Mutations in a nanobody against chicken avidin-related protein 2

Target, avidin-related protein 2 from Gallus gallus: ARKCSLTGEWDNDLGSIMTIGAVNDNGEFDGTYITAVADNPGNITLSPLLGIQHKRASQPTFGFTVHWNFSESTSVFVGQCFVDRSGKEVLKTKWLQRLAVDDISDDWIATRVGNNDFTRQHTVEE

Starting nanobody, numbered sequentially rather than by an antibody scheme: QLQLVESGGGLVQAGGSLRLSCTASGRTILMGWFRQGPGKEREFVALILWSSGRTYYADSVKGRFTISRDNAKNTLYLQMNSLKSEDTAVYYCAARPESGGFSGAKLYWGKGTRVTVSS

All structures are predictions, and every binding outcome is inferred from them rather than measured.

1. Arg96→Ile replaces a binder arginine that lies against target Gly31 and hydrogen-bonds to its backbone and to Thr32. The candidate is predicted to bind worse, so the starting design remains the incumbent. No reliable pose emerges; isoleucine may be too short to compensate for those bonds through packing.

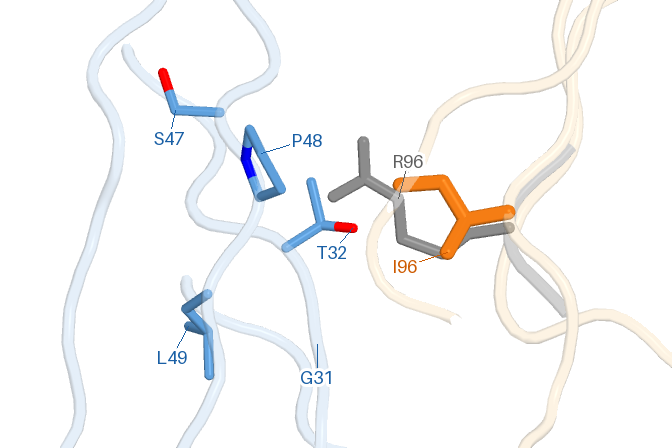
Arg96→Ile, with the old side chain gray, the new one orange, and target residues, including Gly31 and Thr32, blue. Only one of the repeated predictions is pictured each time, with dashes for its possible hydrogen bonds; the description keeps to bonds found in a majority of the models.

2. Arg96→Thr puts a small polar residue at the same contact with target Gly31 and Thr32. The calculation disfavors it and leaves the binding geometry uncertain. A hydroxyl on a short, β-branched side chain apparently cannot substitute for arginine's reach.

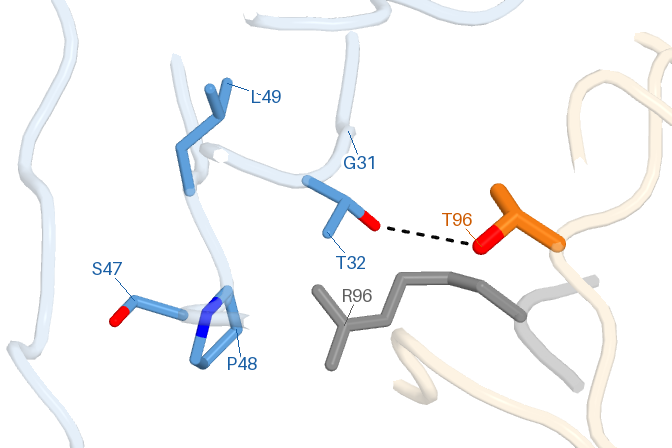
Arg96→Thr with target Gly31, Thr32 and Pro48.

3. Leu30→Thr + Leu107→Phe changes leucines that touch target Thr32 and Leu46, respectively. The pair is probably disfavored by the calculation and is not kept. Without a dependable pose, contacts cannot explain the result.

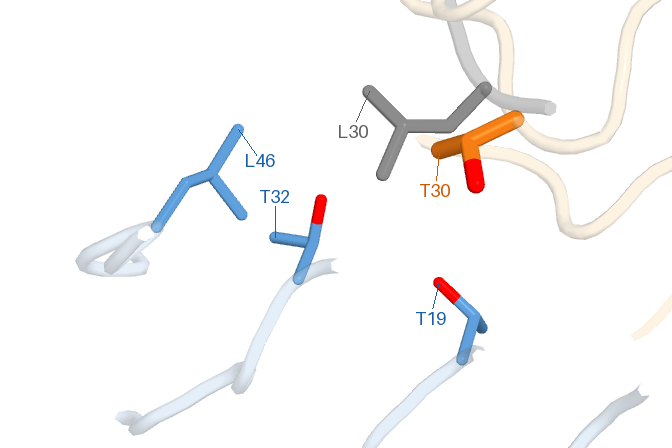
Leu30→Thr with target Thr19, Thr32 and Leu46.

4. In Tyr56→Trp + Gly100→Asn + Leu107→Gly, the original tyrosine rests on target Ile17 and Ile44, the glycine grazes Ala22 and Asp30, and the leucine meets Leu46. Predicted binding is about unchanged, and the incumbent stays. Trp56 keeps both isoleucine contacts, Asn100 makes only marginal ones, and Gly107 loses its partner. New contacts elsewhere, including a backbone hydrogen bond between binder Ser52 and target Val124, may offset that loss.

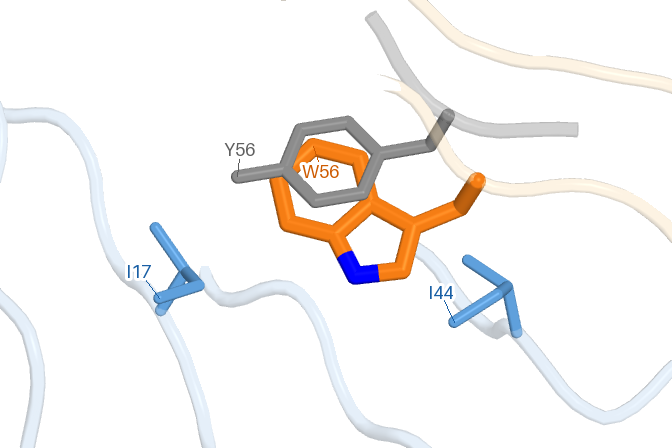
Tyr56→Trp with target Ile17 and Ile44.

5. Ile29→Leu + Ser51→Gly + Gly100→Ser alters an isoleucine brushing target Thr19 and Gly21, a serine without a stable partner, and the glycine near target Ala22 and Asp30. This candidate is predicted to bind better and becomes the incumbent. Leu29 settles against target Gly21, while Gly51 and Ser100 lightly touch target Glu9 and Asp30, respectively. Leucine's shape may fit more closely, although no mutation is tested separately.

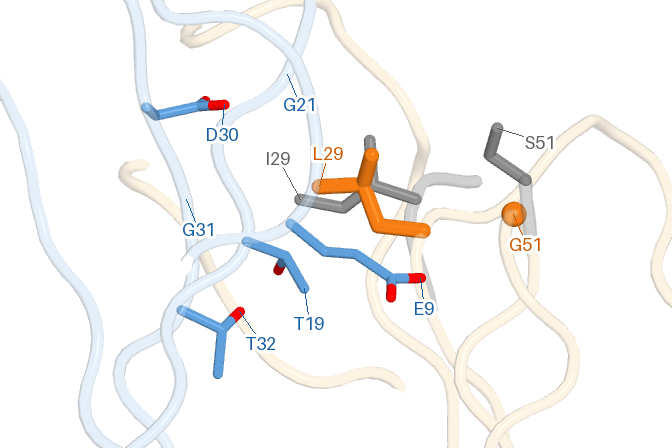
Ile29→Leu + Ser51→Gly with target Glu9, Thr19 and Gly21.

6. Leu49→His exchanges a leucine lying against target Glu9 and Thr19. Predicted binding worsens, and leucine is retained. The binder cannot be placed with confidence; the rigid, polar ring may fit poorly where an aliphatic group sat.

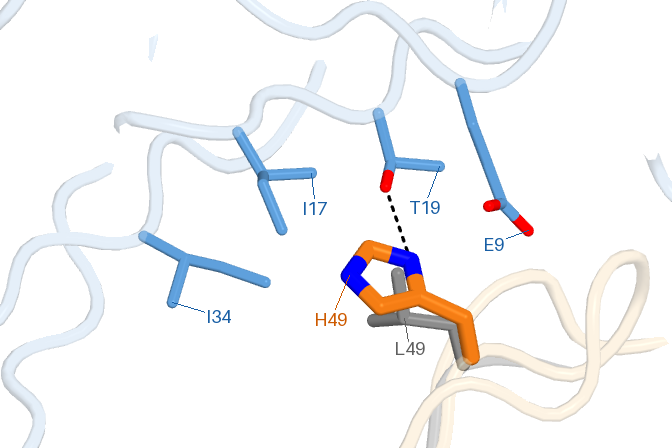
Leu49→His with target Glu9, Ile17, Thr19 and Ile34.

7. Thr28→Val + Arg96→Leu replaces a threonine with no lasting contact and the arginine hydrogen-bonded to target Thr32. The candidate is slightly disfavored by the calculation and is set aside. Val28 remains unengaged, Leu96 covers target Gly31 and Thr32, and binder Leu30 leaves that threonine. Nonpolar packing seems to recover much of what the arginine provided.

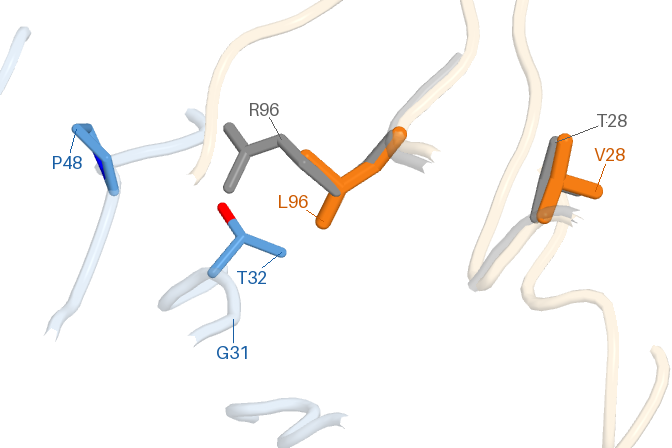
Thr28→Val + Arg96→Leu with target Gly31, Thr32 and Pro48.

8. Glu98→Phe + Phe102→Arg changes a glutamate skimming target Ala22 and a phenylalanine without a consistent partner. The calculation favors the pair, which is carried forward. Phe98 contacts target Thr7 and Ala22 and forms a backbone hydrogen bond with the latter, while binder Leu29 gains packing against target Thr19 and Ile20. Arg102 finds no stable partner, so the new ring is a plausible, though unisolated, cause.

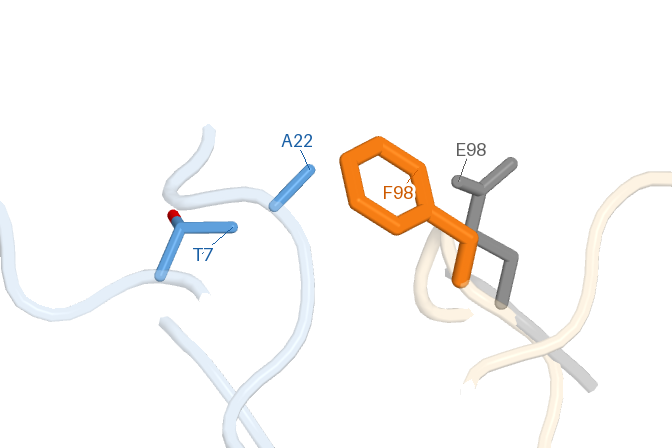
Glu98→Phe with target Thr7 and Ala22.

9. Leu30→Asp + Arg54→Tyr + Arg96→Glu replaces a leucine on target Thr32 and Ile34, and two arginines. Arg54 forms a salt bridge with target Asp11 and touches Ile17 and Gln121; Arg96 now pairs with target Asp30 and hydrogen-bonds to Gly31 and Thr32. The candidate is predicted to bind far worse and is discarded. Its pose is unreliable. Removing two salt bridges and bringing carboxylates toward an acidic surface probably hurts, but the individual effects cannot be separated.

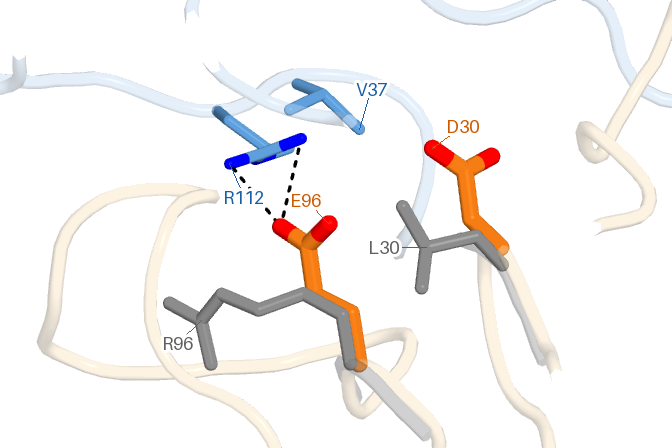
Leu30→Asp + Arg96→Glu with target Val37 and Arg112, the old binder superimposed on the new pose.

10. Arg96→Trp exchanges the same arginine, with its links to target Asp30, Gly31 and Thr32, for a large aromatic residue. Predicted binding improves, making this the incumbent. Trp96 spans target Gly31, Thr32, Leu46 and Pro48, and binder Ser99 gains a hydrogen bond to target Asp30. The broad indole ring presumably covers enough surface to outweigh the lost polar bonds, which the smaller leucine does not quite manage.

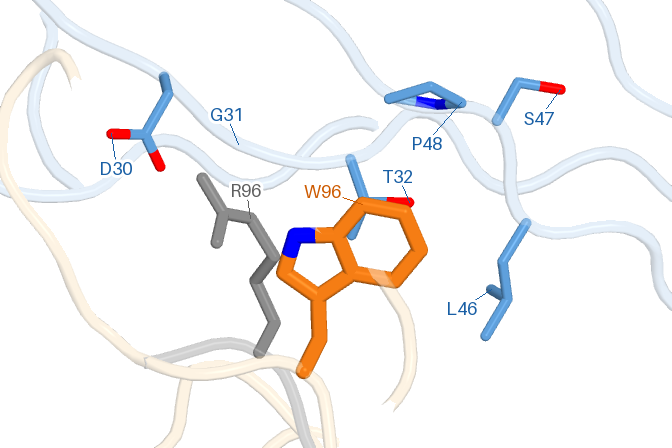
Arg96→Trp with target Gly31, Thr32, Leu46 and Pro48.

11. Leu29→Ser + Trp96→Gln substitutes polar residues for the leucine on target Thr19 and Gly31 and the tryptophan across Gly31, Thr32, Leu46 and Pro48. The calculation strongly disfavors the pair. Ser29 only grazes the target, and Gln96 hydrogen-bonds to target Thr32 but misses Leu46 and Pro48. Reduced nonpolar packing at either or both positions is the likely cost.

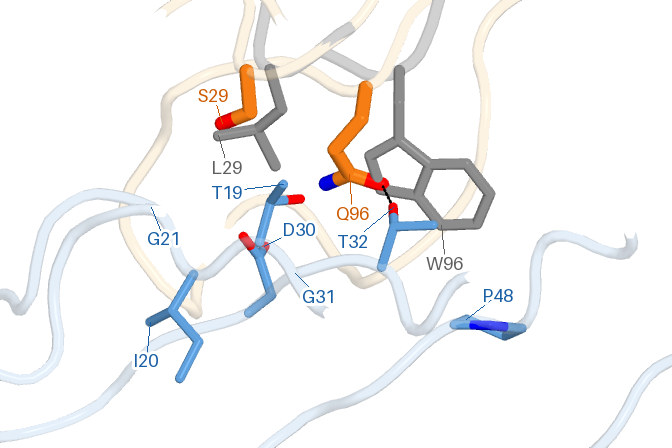
Leu29→Ser + Trp96→Gln with target Thr19, Gly31, Thr32 and Pro48.

12. Ser52→Asp + Tyr56→Ile + Gly101→Ala alters a serine hydrogen-bonded to target Glu9, the tyrosine on Ile17 and Ile44, and a glycine whose backbone bonds to Asp30. Binding is predicted to be far worse, and the incumbent stands. Asp52 sits close to target Glu9, and Ile56 loses target Ile17. Charge repulsion and lost packing may outweigh the new contacts of Ala101 with target Glu28 and Phe29.

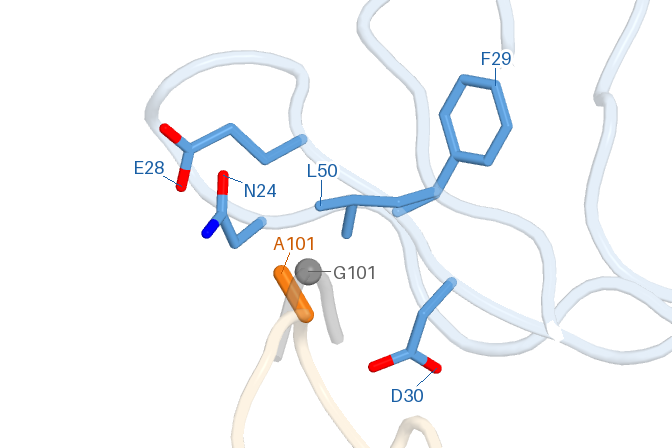
Gly101→Ala with target Glu28, Phe29 and Asp30.

13. Thr28→Val + Ser100→Gly changes the unengaged threonine and a serine that touches target Ala22 and Asn24, its backbone bonding to Asn24 and Asp30. The calculation is essentially indifferent, so neither mutation is kept. Val28 stays free, and Gly100 retains only the bond to target Asp30. A new salt bridge between binder Arg102 and target Glu28 may help compensate.

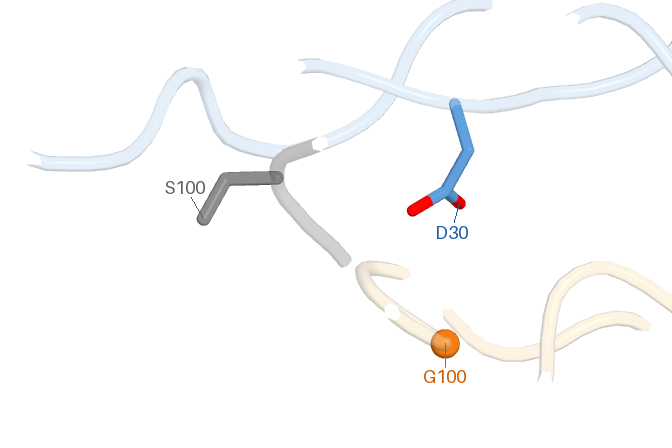
Ser100→Gly with target Asp30, the old binder superimposed on the new pose.

14. Ser52→Met + Gly53→Tyr replaces the serine bonded to target Glu9 and a neighboring glycine that lacks a stable partner. This candidate is heavily disfavored by the calculation. No trustworthy pose results, but losing the hydroxyl or crowding the loop could be responsible.

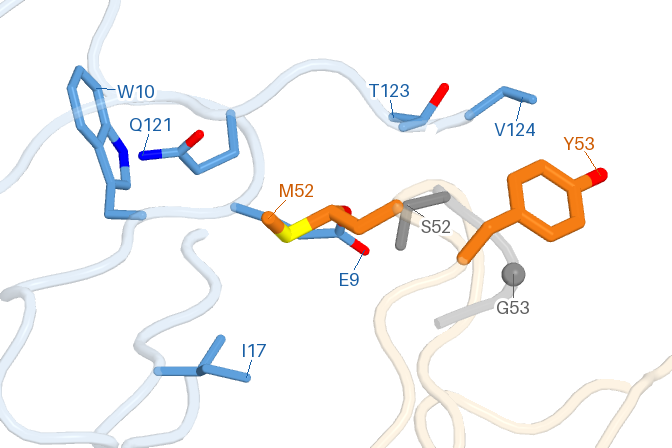
Ser52→Met + Gly53→Tyr with target Glu9, Gln121 and Val124.

15. Trp96→Arg + Ser100→Tyr changes the tryptophan on target Gly31, Thr32, Leu46 and Pro48 and the serine beside Ala22, Asn24 and Asp30. The pair is predicted to bind worse and is not adopted. Arg96 regains its salt bridge to target Asp30, and Tyr100 spreads over target Asn24, Glu28, Phe29, Asp30 and Leu50. Consistent with candidate 10, these gains seem insufficient to replace the indole's packing.

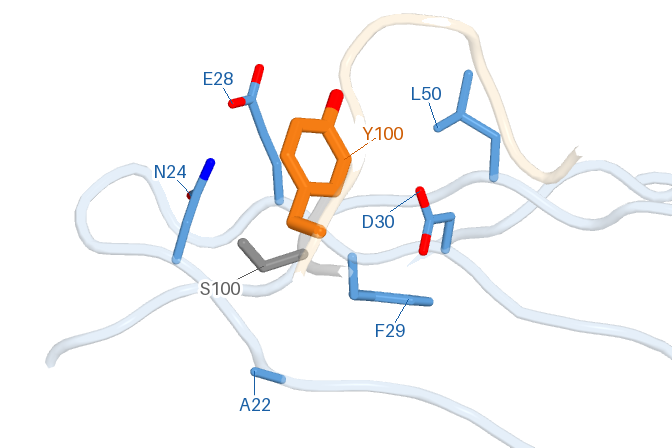
Ser100→Tyr with target Asn24, Glu28, Phe29, Asp30 and Leu50.

Candidate 10 is the best overall and is predicted to bind far better than the starting design, with a confidently modelled interface. It carries Ile29→Leu + Ser51→Gly + Arg96→Trp + Glu98→Phe + Gly100→Ser + Phe102→Arg.

Final sequence: QLQLVESGGGLVQAGGSLRLSCTASGRTLLMGWFRQGPGKEREFVALILWGSGRTYYADSVKGRFTISRDNAKNTLYLQMNSLKSEDTAVYYCAAWPFSSGRSGAKLYWGKGTRVTVSS

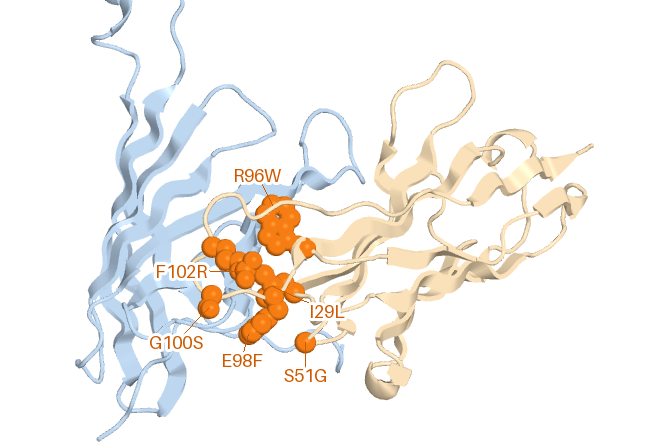
The final complex, with the target pale blue, the binder pale orange, and side chains that differ from the start as orange spheres.

The predictions favor a broad aromatic side chain at binder position 96, covering target Gly31, Thr32, Leu46 and Pro48, and leucine over histidine at binder position 49. Evidence from combined mutations also supports leucines at binder positions 29 and 30, an aromatic at 56 against target Ile17 and Ile44, and phenylalanine at 98 against target Thr7, Gly21 and Ala22. Around this packing, the favored design complements the target's acids: Glu9 with binder Ser52, Asp11 with binder Arg54, and Asp30 with binder Ser99 and the backbone of positions 100–102. The calculation disfavors short β-branched residues at 96, as well as combinations that place acids at binder positions 30, 52 or 96, or bulky residues at 52 and 53.